# Nanobody variants against a Chitinophaga receiver domain

The target was a response regulator receiver domain-containing protein from Chitinophaga, possibly a single domain of it. All structures and binding changes here were computed, and none was measured.

Target sequence: MPYRCAIVDDEPLAVELLSNYLGSIDRVELIMTTDKLQGVEQLISENKVDLILLDVNLKGVKRDSINLLLRKKNCHFIIVTAYPLSYIKDITIGPDHGYLAKPVSFTRFQQEVKKILGIQV

Starting nanobody: EVQLVESGGGLVQPGRSLTLSCAASGFTVEEALMGWYRQAPGKQRELVAAILGDRTMYADSVKGRFTISRDNAKNSIYLQMNSLRPEDTALYYCAAAIRRGSPFYWGQGTQVTVSS

Here is the predicted structure of the unmutated complex.
């Protein structure tokens, strides 16, 4: 069974890039793209998602809401952001979270997804 | 059959310019996500620039120096590289994703070497 992945990002070109990068990983299936947290919050509560690629700079989204989301333990998160980690100090990033700086490179994407999901390279 | 053929690489001095070309066949570049990637020896392949429709994206290291463009009549994309630096030395690849969720197709690459 493939890992079920969602993308949360409000930048259309970034969504298209990440969608196609995921298409290169046999064991991953893209099930949702959205620019709102509510869509993925429901998937998490219903245990219908394994990995979320999350942009922390979503328009109209509070940092507390992102922090609350990142505490969930029944799926994996990779943070995708235009900022270095040092610039997003009010987002609590744990050791189990992945990180990708925008613009996301193909090789780094493949490595980070495989690392977070425990897939051998 | 999908093909991507890069050209225009070479040896140039720092501060000079170079234009890379990528001719595509087997699909229409106008409708595809197209990109330029590069890989220096011992480093990972990294995104340089991407274009989809009228939207473009650039790596921070090349913003203001490199420009991606598309010529639909020639079914080609280009990378104009100005103010070249030694750290731009790499094998440059053209890449295409024809539909959302499809794997990328890759060209064979064209070498760019920036050296005094």
């Amino acid at each position: 069974m493939p890992y079920r992945c969602a993308i949360v990002d409000d930048e259309p070109l970034a969504v298209e890039l990440l969608s196609n990068y995921l298409g290169s990983i046999d064991r991953v299936e893209l099930i949702m793209t959205t620019d709102k947290l509510q869509g993925v919050e429901q998937l998490i509560s219903e245990n219908k998602v394994d990995l979320i690629l999350l942009d922390v700079n979503l328009k109209g989204v509070k940092r507390d809401s992102i922090n609350l989301l990142l505490r969930k333990k029944n799926c994996h998160f990779i943070i995708v952001t235009a900022y270095p980690l040092s610039y997003i100090k009010d987002i609590t990033i744990g050791p189990d979270h992945g990180y990708l700086a925008k613009p996301v490179s193909f090789t780094r994407f493949q490595q980070e997804v495989k690392k977070i999901l425990g897939i051998q390279v | 059959e999908v093909q991507l053929v890069e050209s225009g690489g070479g040896l140039v001095q720092p501060g000079r310019s170079l234009t890379l070309s990528c001719a595509a066949s087997g699909f229409t570049v106008e409708e595809a996500l197209m990109g330029w990637y590069r890989q220096a020896p011992g480093k990972q392949r990294e995104l340089v620039a991407a274009i989809l429709g009228d939207r473009t994206m650039y790596a921070d290291s090349v913003k203001g120096r490199f420009t991606i463009s598309r010529d639909n009549a020639k079914n080609s994309i280009y990378l104009q590289m100005n103010s070249l630096r030694p750290e731009d030395t790499a094998l440059y690849y053209c890449a295409a994703a024809i539909r959302r969720g499809s794997p990328f197709y890759w060209g064979q690459g064209t070498q760019v070497t920036v050296s005094s």

Numbering runs sequentially along each chain, without an antibody scheme. The nanobody lay across the target helix spanning Pro12 to Ser24. Its CDR2 covered the Leu13 end, CDR1 met Glu16 and Leu17, and CDR3 reached from Glu16 to Gly23. Its framework contacted target Tyr21, Phe106, Thr107 and Gln111. Each mutant was built from and compared with the template, the best design so far.

## 1. L52Y

Leu52 in CDR2 rested against target Leu13 and Glu16. Tyrosine was predicted to be neutral, and the template stayed unchanged. The ring touched the same residues, perhaps explaining the tie. Elsewhere, binder Gly101 replaced Arg99 in a backbone hydrogen bond to target Asn20, and binder Arg45 lost its bond to target Thr107.

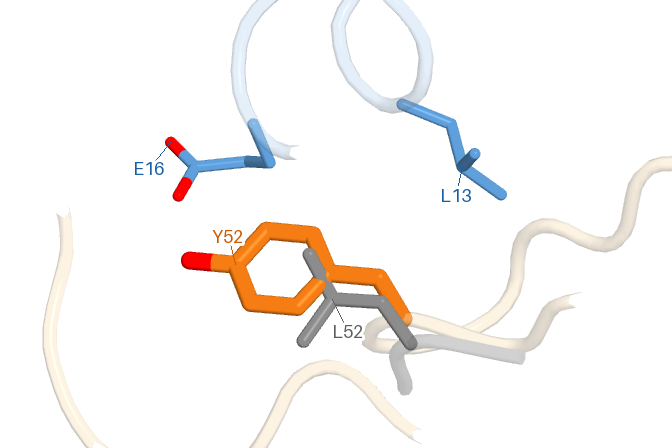
L52Y, with the old side chain gray, the new one orange, and target Leu13 and Glu16 blue. Only one of the repeated predictions is pictured each time, with dashes for its possible hydrogen bonds; the text goes by what most predictions agree on, which may be fewer bonds.

## 2. M57A

Met57 in CDR2 contacted the target's Leu13, Ala14 and Pro103. The alanine mutant ranked better and became the template. Ala57 kept only the Leu13 contact, while binder Leu47 reached target Ser105. Removing bulk may have let the neighbouring framework settle closer.

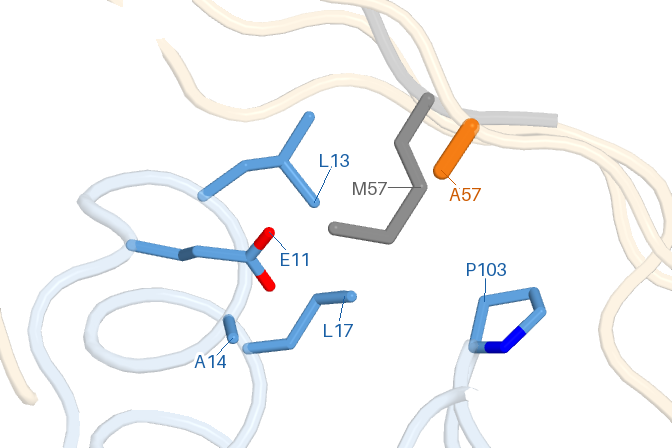
M57A beside target Leu13, Ala14 and Pro103.

## 3. F104L

Phe104 in CDR3 lay against target Asn20 and Tyr21. Predicted affinity was lower with leucine, and the swap was dropped. The mutant could not be placed reliably. This template may have depended on the ring to seat CDR3.

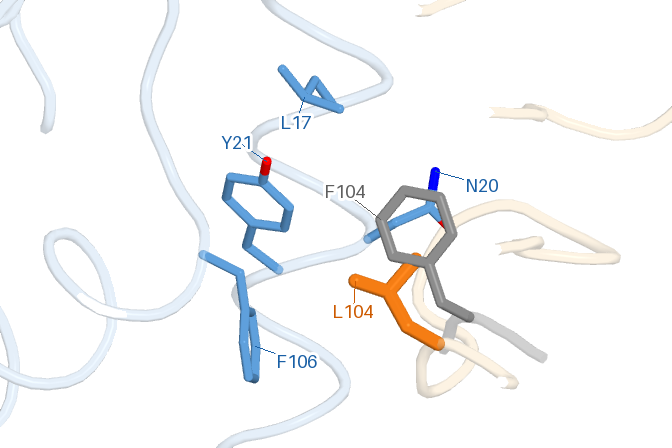
F104L among target Leu17, Asn20, Tyr21 and Phe106.

## 4. L33S

Leu33 in CDR1 sat against target Glu16 and Leu17. Serine was predicted to be strongly deleterious and was not kept. No dependable binding geometry emerged. A small polar side chain probably left the nonpolar surface around Leu17 uncovered.

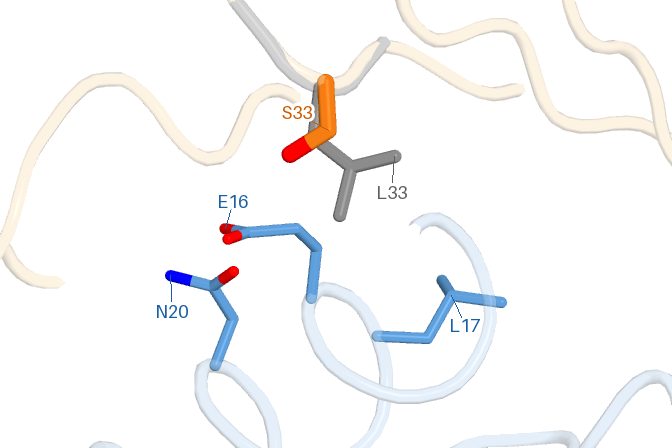
L33S laid onto the template's pose, near target Glu16, Leu17 and Asn20.

## 5. L52Y

Binder Leu52 still touched target Leu13 and Glu16, now in a template carrying M57A. The tyrosine mutant was predicted to bind more tightly and was carried forward. Tyr52 held both contacts and added target Pro12. The smaller residue at binder position 57 may have allowed CDR2 to position the ring more usefully.

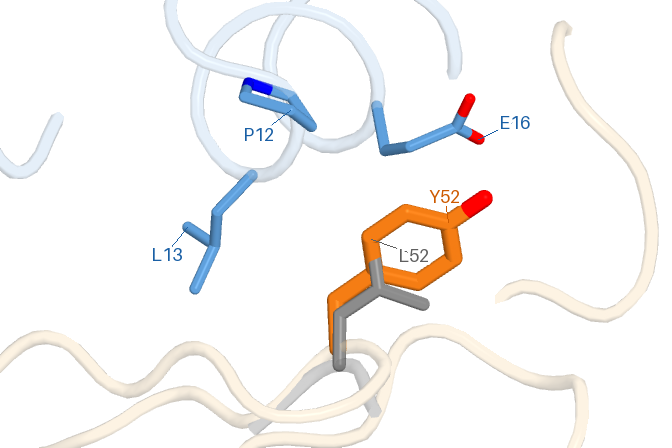
L52Y beside target Pro12, Leu13 and Glu16.

## 6. F104L

In the M57A+L52Y template, binder Phe104 touched only target Tyr21. The leucine mutant ranked far worse, so phenylalanine stayed. Its placement was uncertain, leaving no contacts to explain the drop. Leucine may have fitted poorly with CDR3 arranged as it then was.

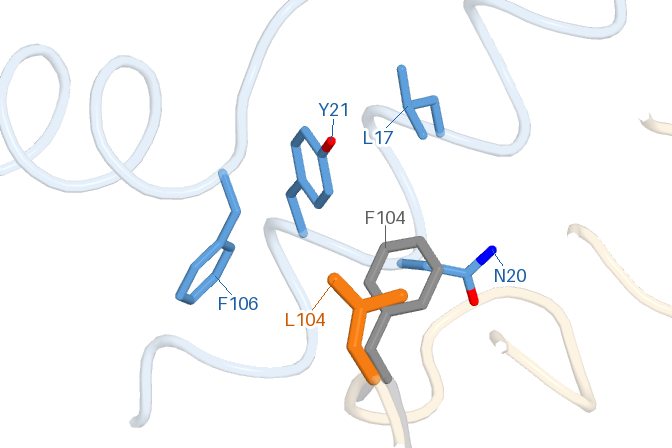
F104L with target Leu17, Asn20, Tyr21 and Phe106.

## 7. R100K

Arg100 in CDR3 lay along target Glu16 and Ser19, forming a salt bridge to Glu16 and a hydrogen bond to Thr33. Lysine was far inferior by the score and was discarded. The complex could not be modelled confidently. Since lysine retains the charge, arginine's reach and branched hydrogen-bonding group probably mattered.

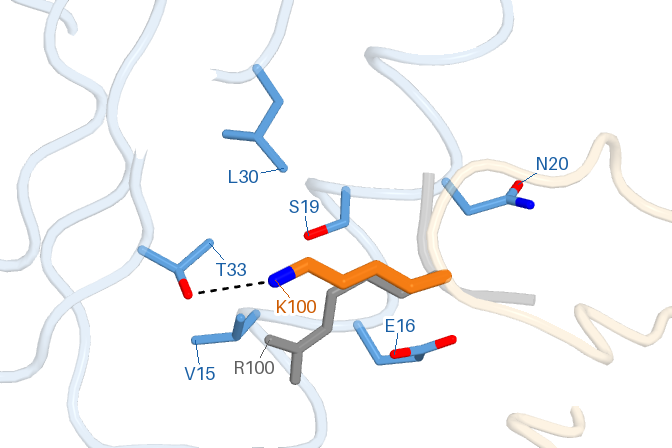
R100K near target Glu16, Ser19 and Thr33.

## 8. A97G

Ala97 in CDR3 pressed against target Asn20. With glycine, predicted affinity was much higher, and this mutant became the template. Gly97 only grazed Asn20, and binder Arg99 and Ser102 lost their backbone hydrogen bonds to it. These losses did not explain the gain, though removing the methyl group may have relieved crowding or let the loop relax.

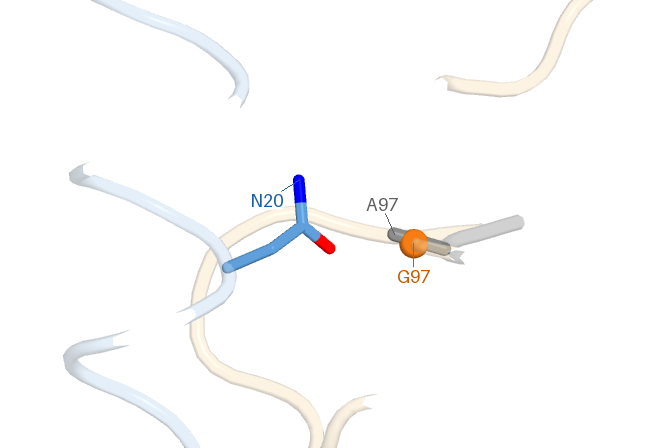
A97G next to target Asn20.

## 9. G97P

Binder Gly97 made only glancing contact with target Asn20. Proline ranked far worse, and glycine was retained. No trustworthy pose was found. Proline adds bulk and restricts the backbone, both probably unwelcome where even alanine had ranked below glycine.

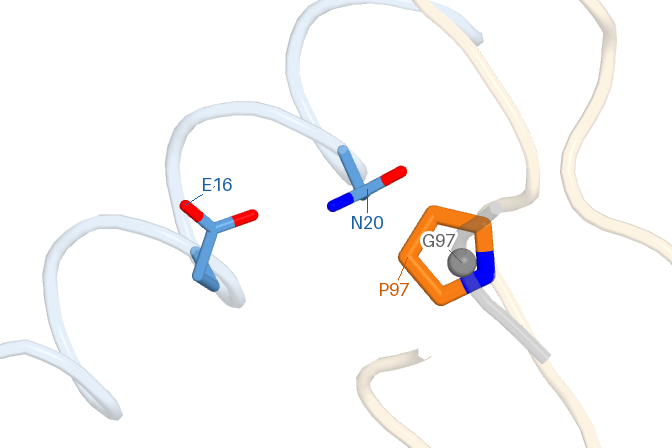
G97P overlaid on the template's pose, with target Glu16 and Asn20.

## 10. R100Y

Binder Arg100 still paired with target Glu16, touched Ser19 and hydrogen-bonded to Thr33. The tyrosine mutant was predicted to bind much more weakly and was set aside. Its binding mode was unresolved. Tyrosine cannot form the salt bridge and, like lysine, lacks the guanidinium group that seemed to link Glu16 and Thr33.

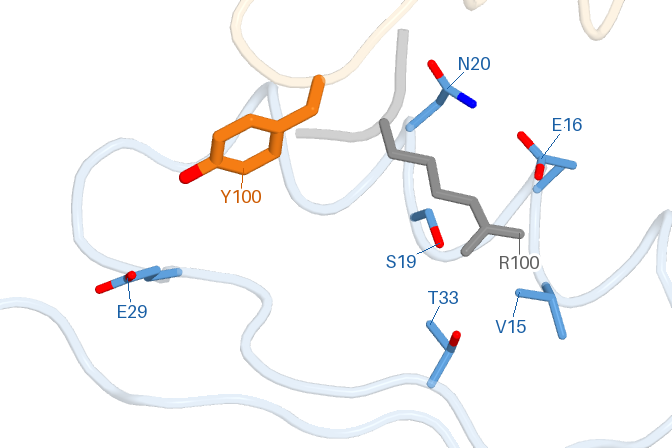
R100Y laid onto the template's pose, near target Glu16, Ser19 and Thr33.

## 11. R55N

Arg55 in CDR2 leaned on target Pro12 and Leu13. Asparagine was inferior by the score, so the template stood. Asn55 touched Leu13 alone. Arginine's long aliphatic stem probably covered this nonpolar patch better than a short amide could.

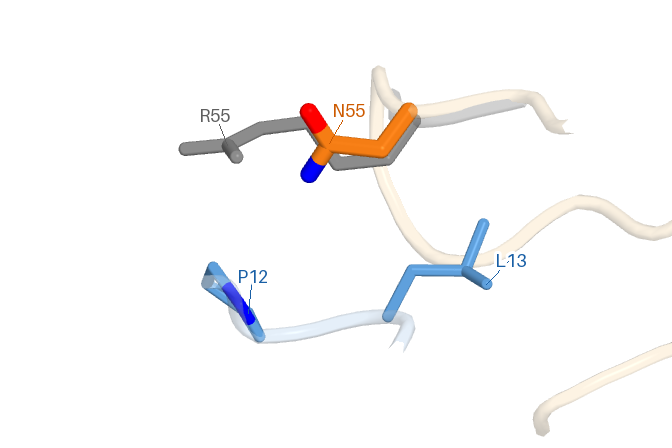
R55N beside target Pro12 and Leu13.

## 12. R55G

This swap removed the binder's Arg55 side chain from target Pro12 and Leu13. It was predicted to be deleterious and was not adopted. Gly55 scarcely reached Leu13. Binder Phe104 gained contact with target Leu17, but binder Trp106 lost target Phe106. Reduced coverage of Pro12 was again a plausible cause.

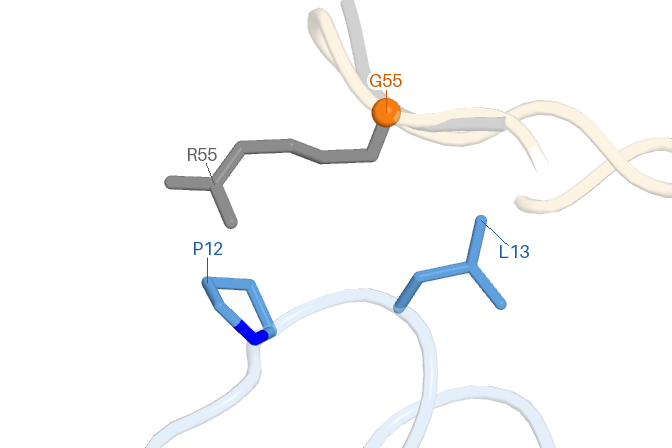
R55G with target Pro12 and Leu13.

## 13. L33H

Binder Leu33 remained against target Glu16 and Leu17. Predicted affinity was far lower with histidine, and leucine stayed. The mutant had no reliable placement. Together with the serine result, this suggested that the site suited an aliphatic side chain over a polar one, small or large.

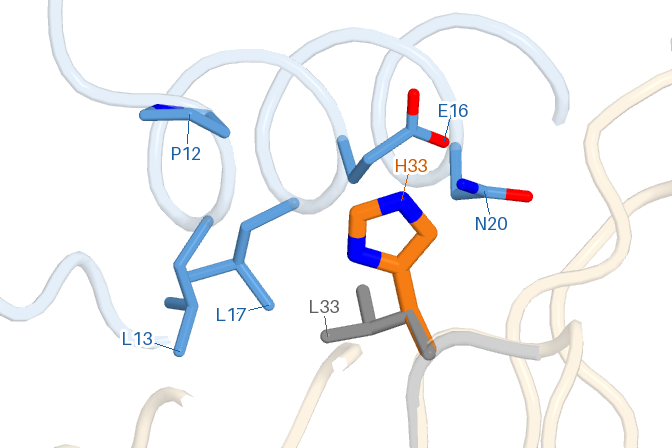
L33H overlaid on the template's pose, among target Leu13, Glu16, Leu17 and Asn20.

## 14. P103H

The binder's Pro103, in CDR3, lightly brushed target Gly23 and Ser24. The histidine mutant ranked far worse and was dropped. Its pose was uncertain. Such light contacts hardly explained the loss, so proline may have mattered mainly for loop shape.

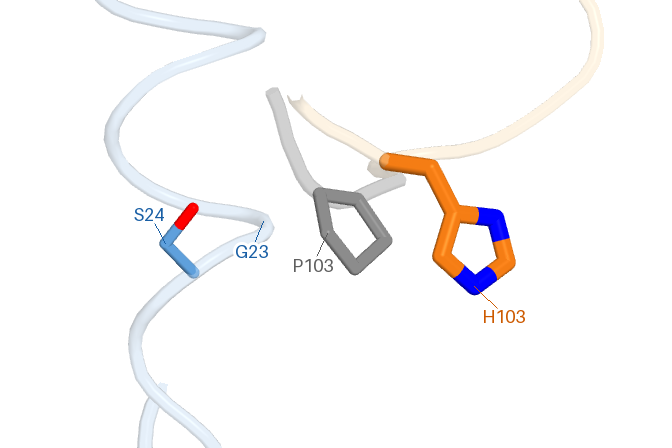
P103H laid onto the template's pose, beside target Gly23 and Ser24.

## 15. F104L

In the current template, binder Phe104 contacted target Asn20, Tyr21 and Phe106, with a backbone hydrogen bond to Ser24. Leucine was predicted to be beneficial and joined the template. Leu104 kept the packing but lost that bond, while binder Tyr37 regained contact with target Phe106. Only A97G separated this background from that of mutant 6, suggesting that glycine let CDR3 sit in a way that suited leucine.

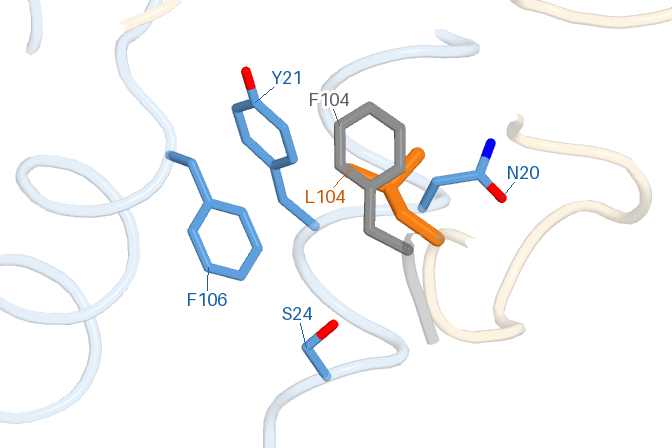
F104L among target Asn20, Tyr21, Ser24 and Phe106.

## 16. R55W

Binder Arg55 still covered target Pro12 and Leu13. The tryptophan mutant was predicted to bind far more weakly and was rejected. No convincing complex was obtained. With shorter residues also disfavored, the position seemed to need length and flexibility, which a rigid indole could not combine.

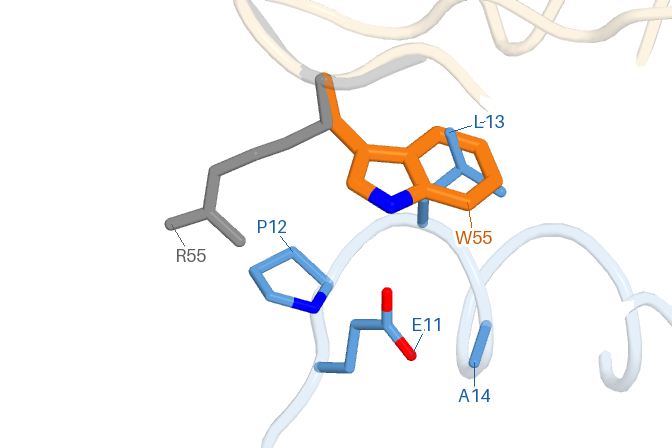
R55W overlaid on the template's pose, near target Glu11, Pro12, Leu13 and Ala14.

## 17. P103T

Binder Pro103 now rested more fully on target Gly23 and Ser24. Threonine was far inferior by the score, and proline was kept. The mutant could not be positioned with confidence. As with histidine, losing proline's backbone constraint may have disturbed the loop.

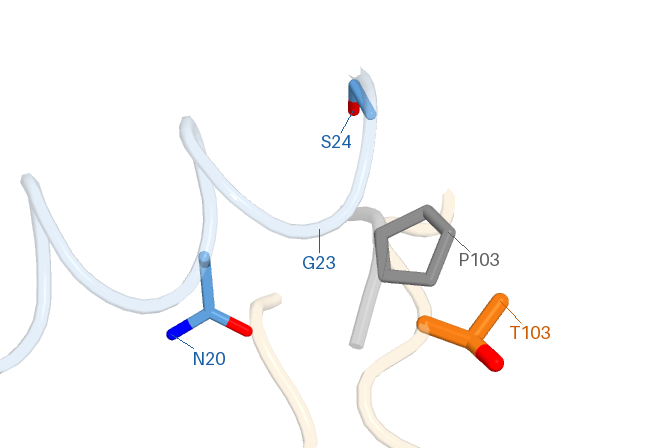
P103T laid onto the template's pose, with target Asn20, Gly23 and Ser24.

## The final design

The best design carried L52Y+M57A+A97G+F104L. It ranked far better than the start, and its interface was modelled with confidence.

Final sequence: EVQLVESGGGLVQPGRSLTLSCAASGFTVEEALMGWYRQAPGKQRELVAAIYGDRTAYADSVKGRFTISRDNAKNSIYLQMNSLRPEDTALYYCAAGIRRGSPLYWGQGTQVTVSS

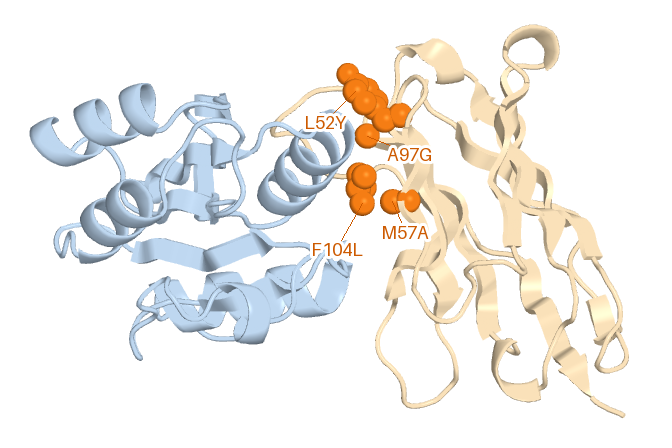
The final complex, with the target pale blue, the binder pale orange and the side chains that differ from the start as orange spheres.

## What this target wants

The predictions favored a binder that surrounded target Glu16 and covered the nonpolar surface beside it. On the binder, that meant aliphatic Leu33 against Leu17, Arg100 linking Glu16 and Thr33, and Tyr52 and long, flexible Arg55 over Pro12 and Leu13. In the final model, Tyr52 also hydrogen-bonded to Glu16. Framework residues Tyr37, Gln44, Arg45, Leu47 and Trp106 engaged target Tyr21 and the stretch from Pro103 to Gln111, but were never varied.

Small residues were favored at binder positions 57 and 97, and proline at 103. Context mattered: Tyr52 helped only once Ala57 was present, and Leu104, facing target Tyr21 and Phe106, only once Gly97 was. The predictions argued against polar replacements at binder position 33, short or bulky aromatic ones at 55, proline at 97, and giving up Pro103 or Arg100, even when the latter's charge was preserved.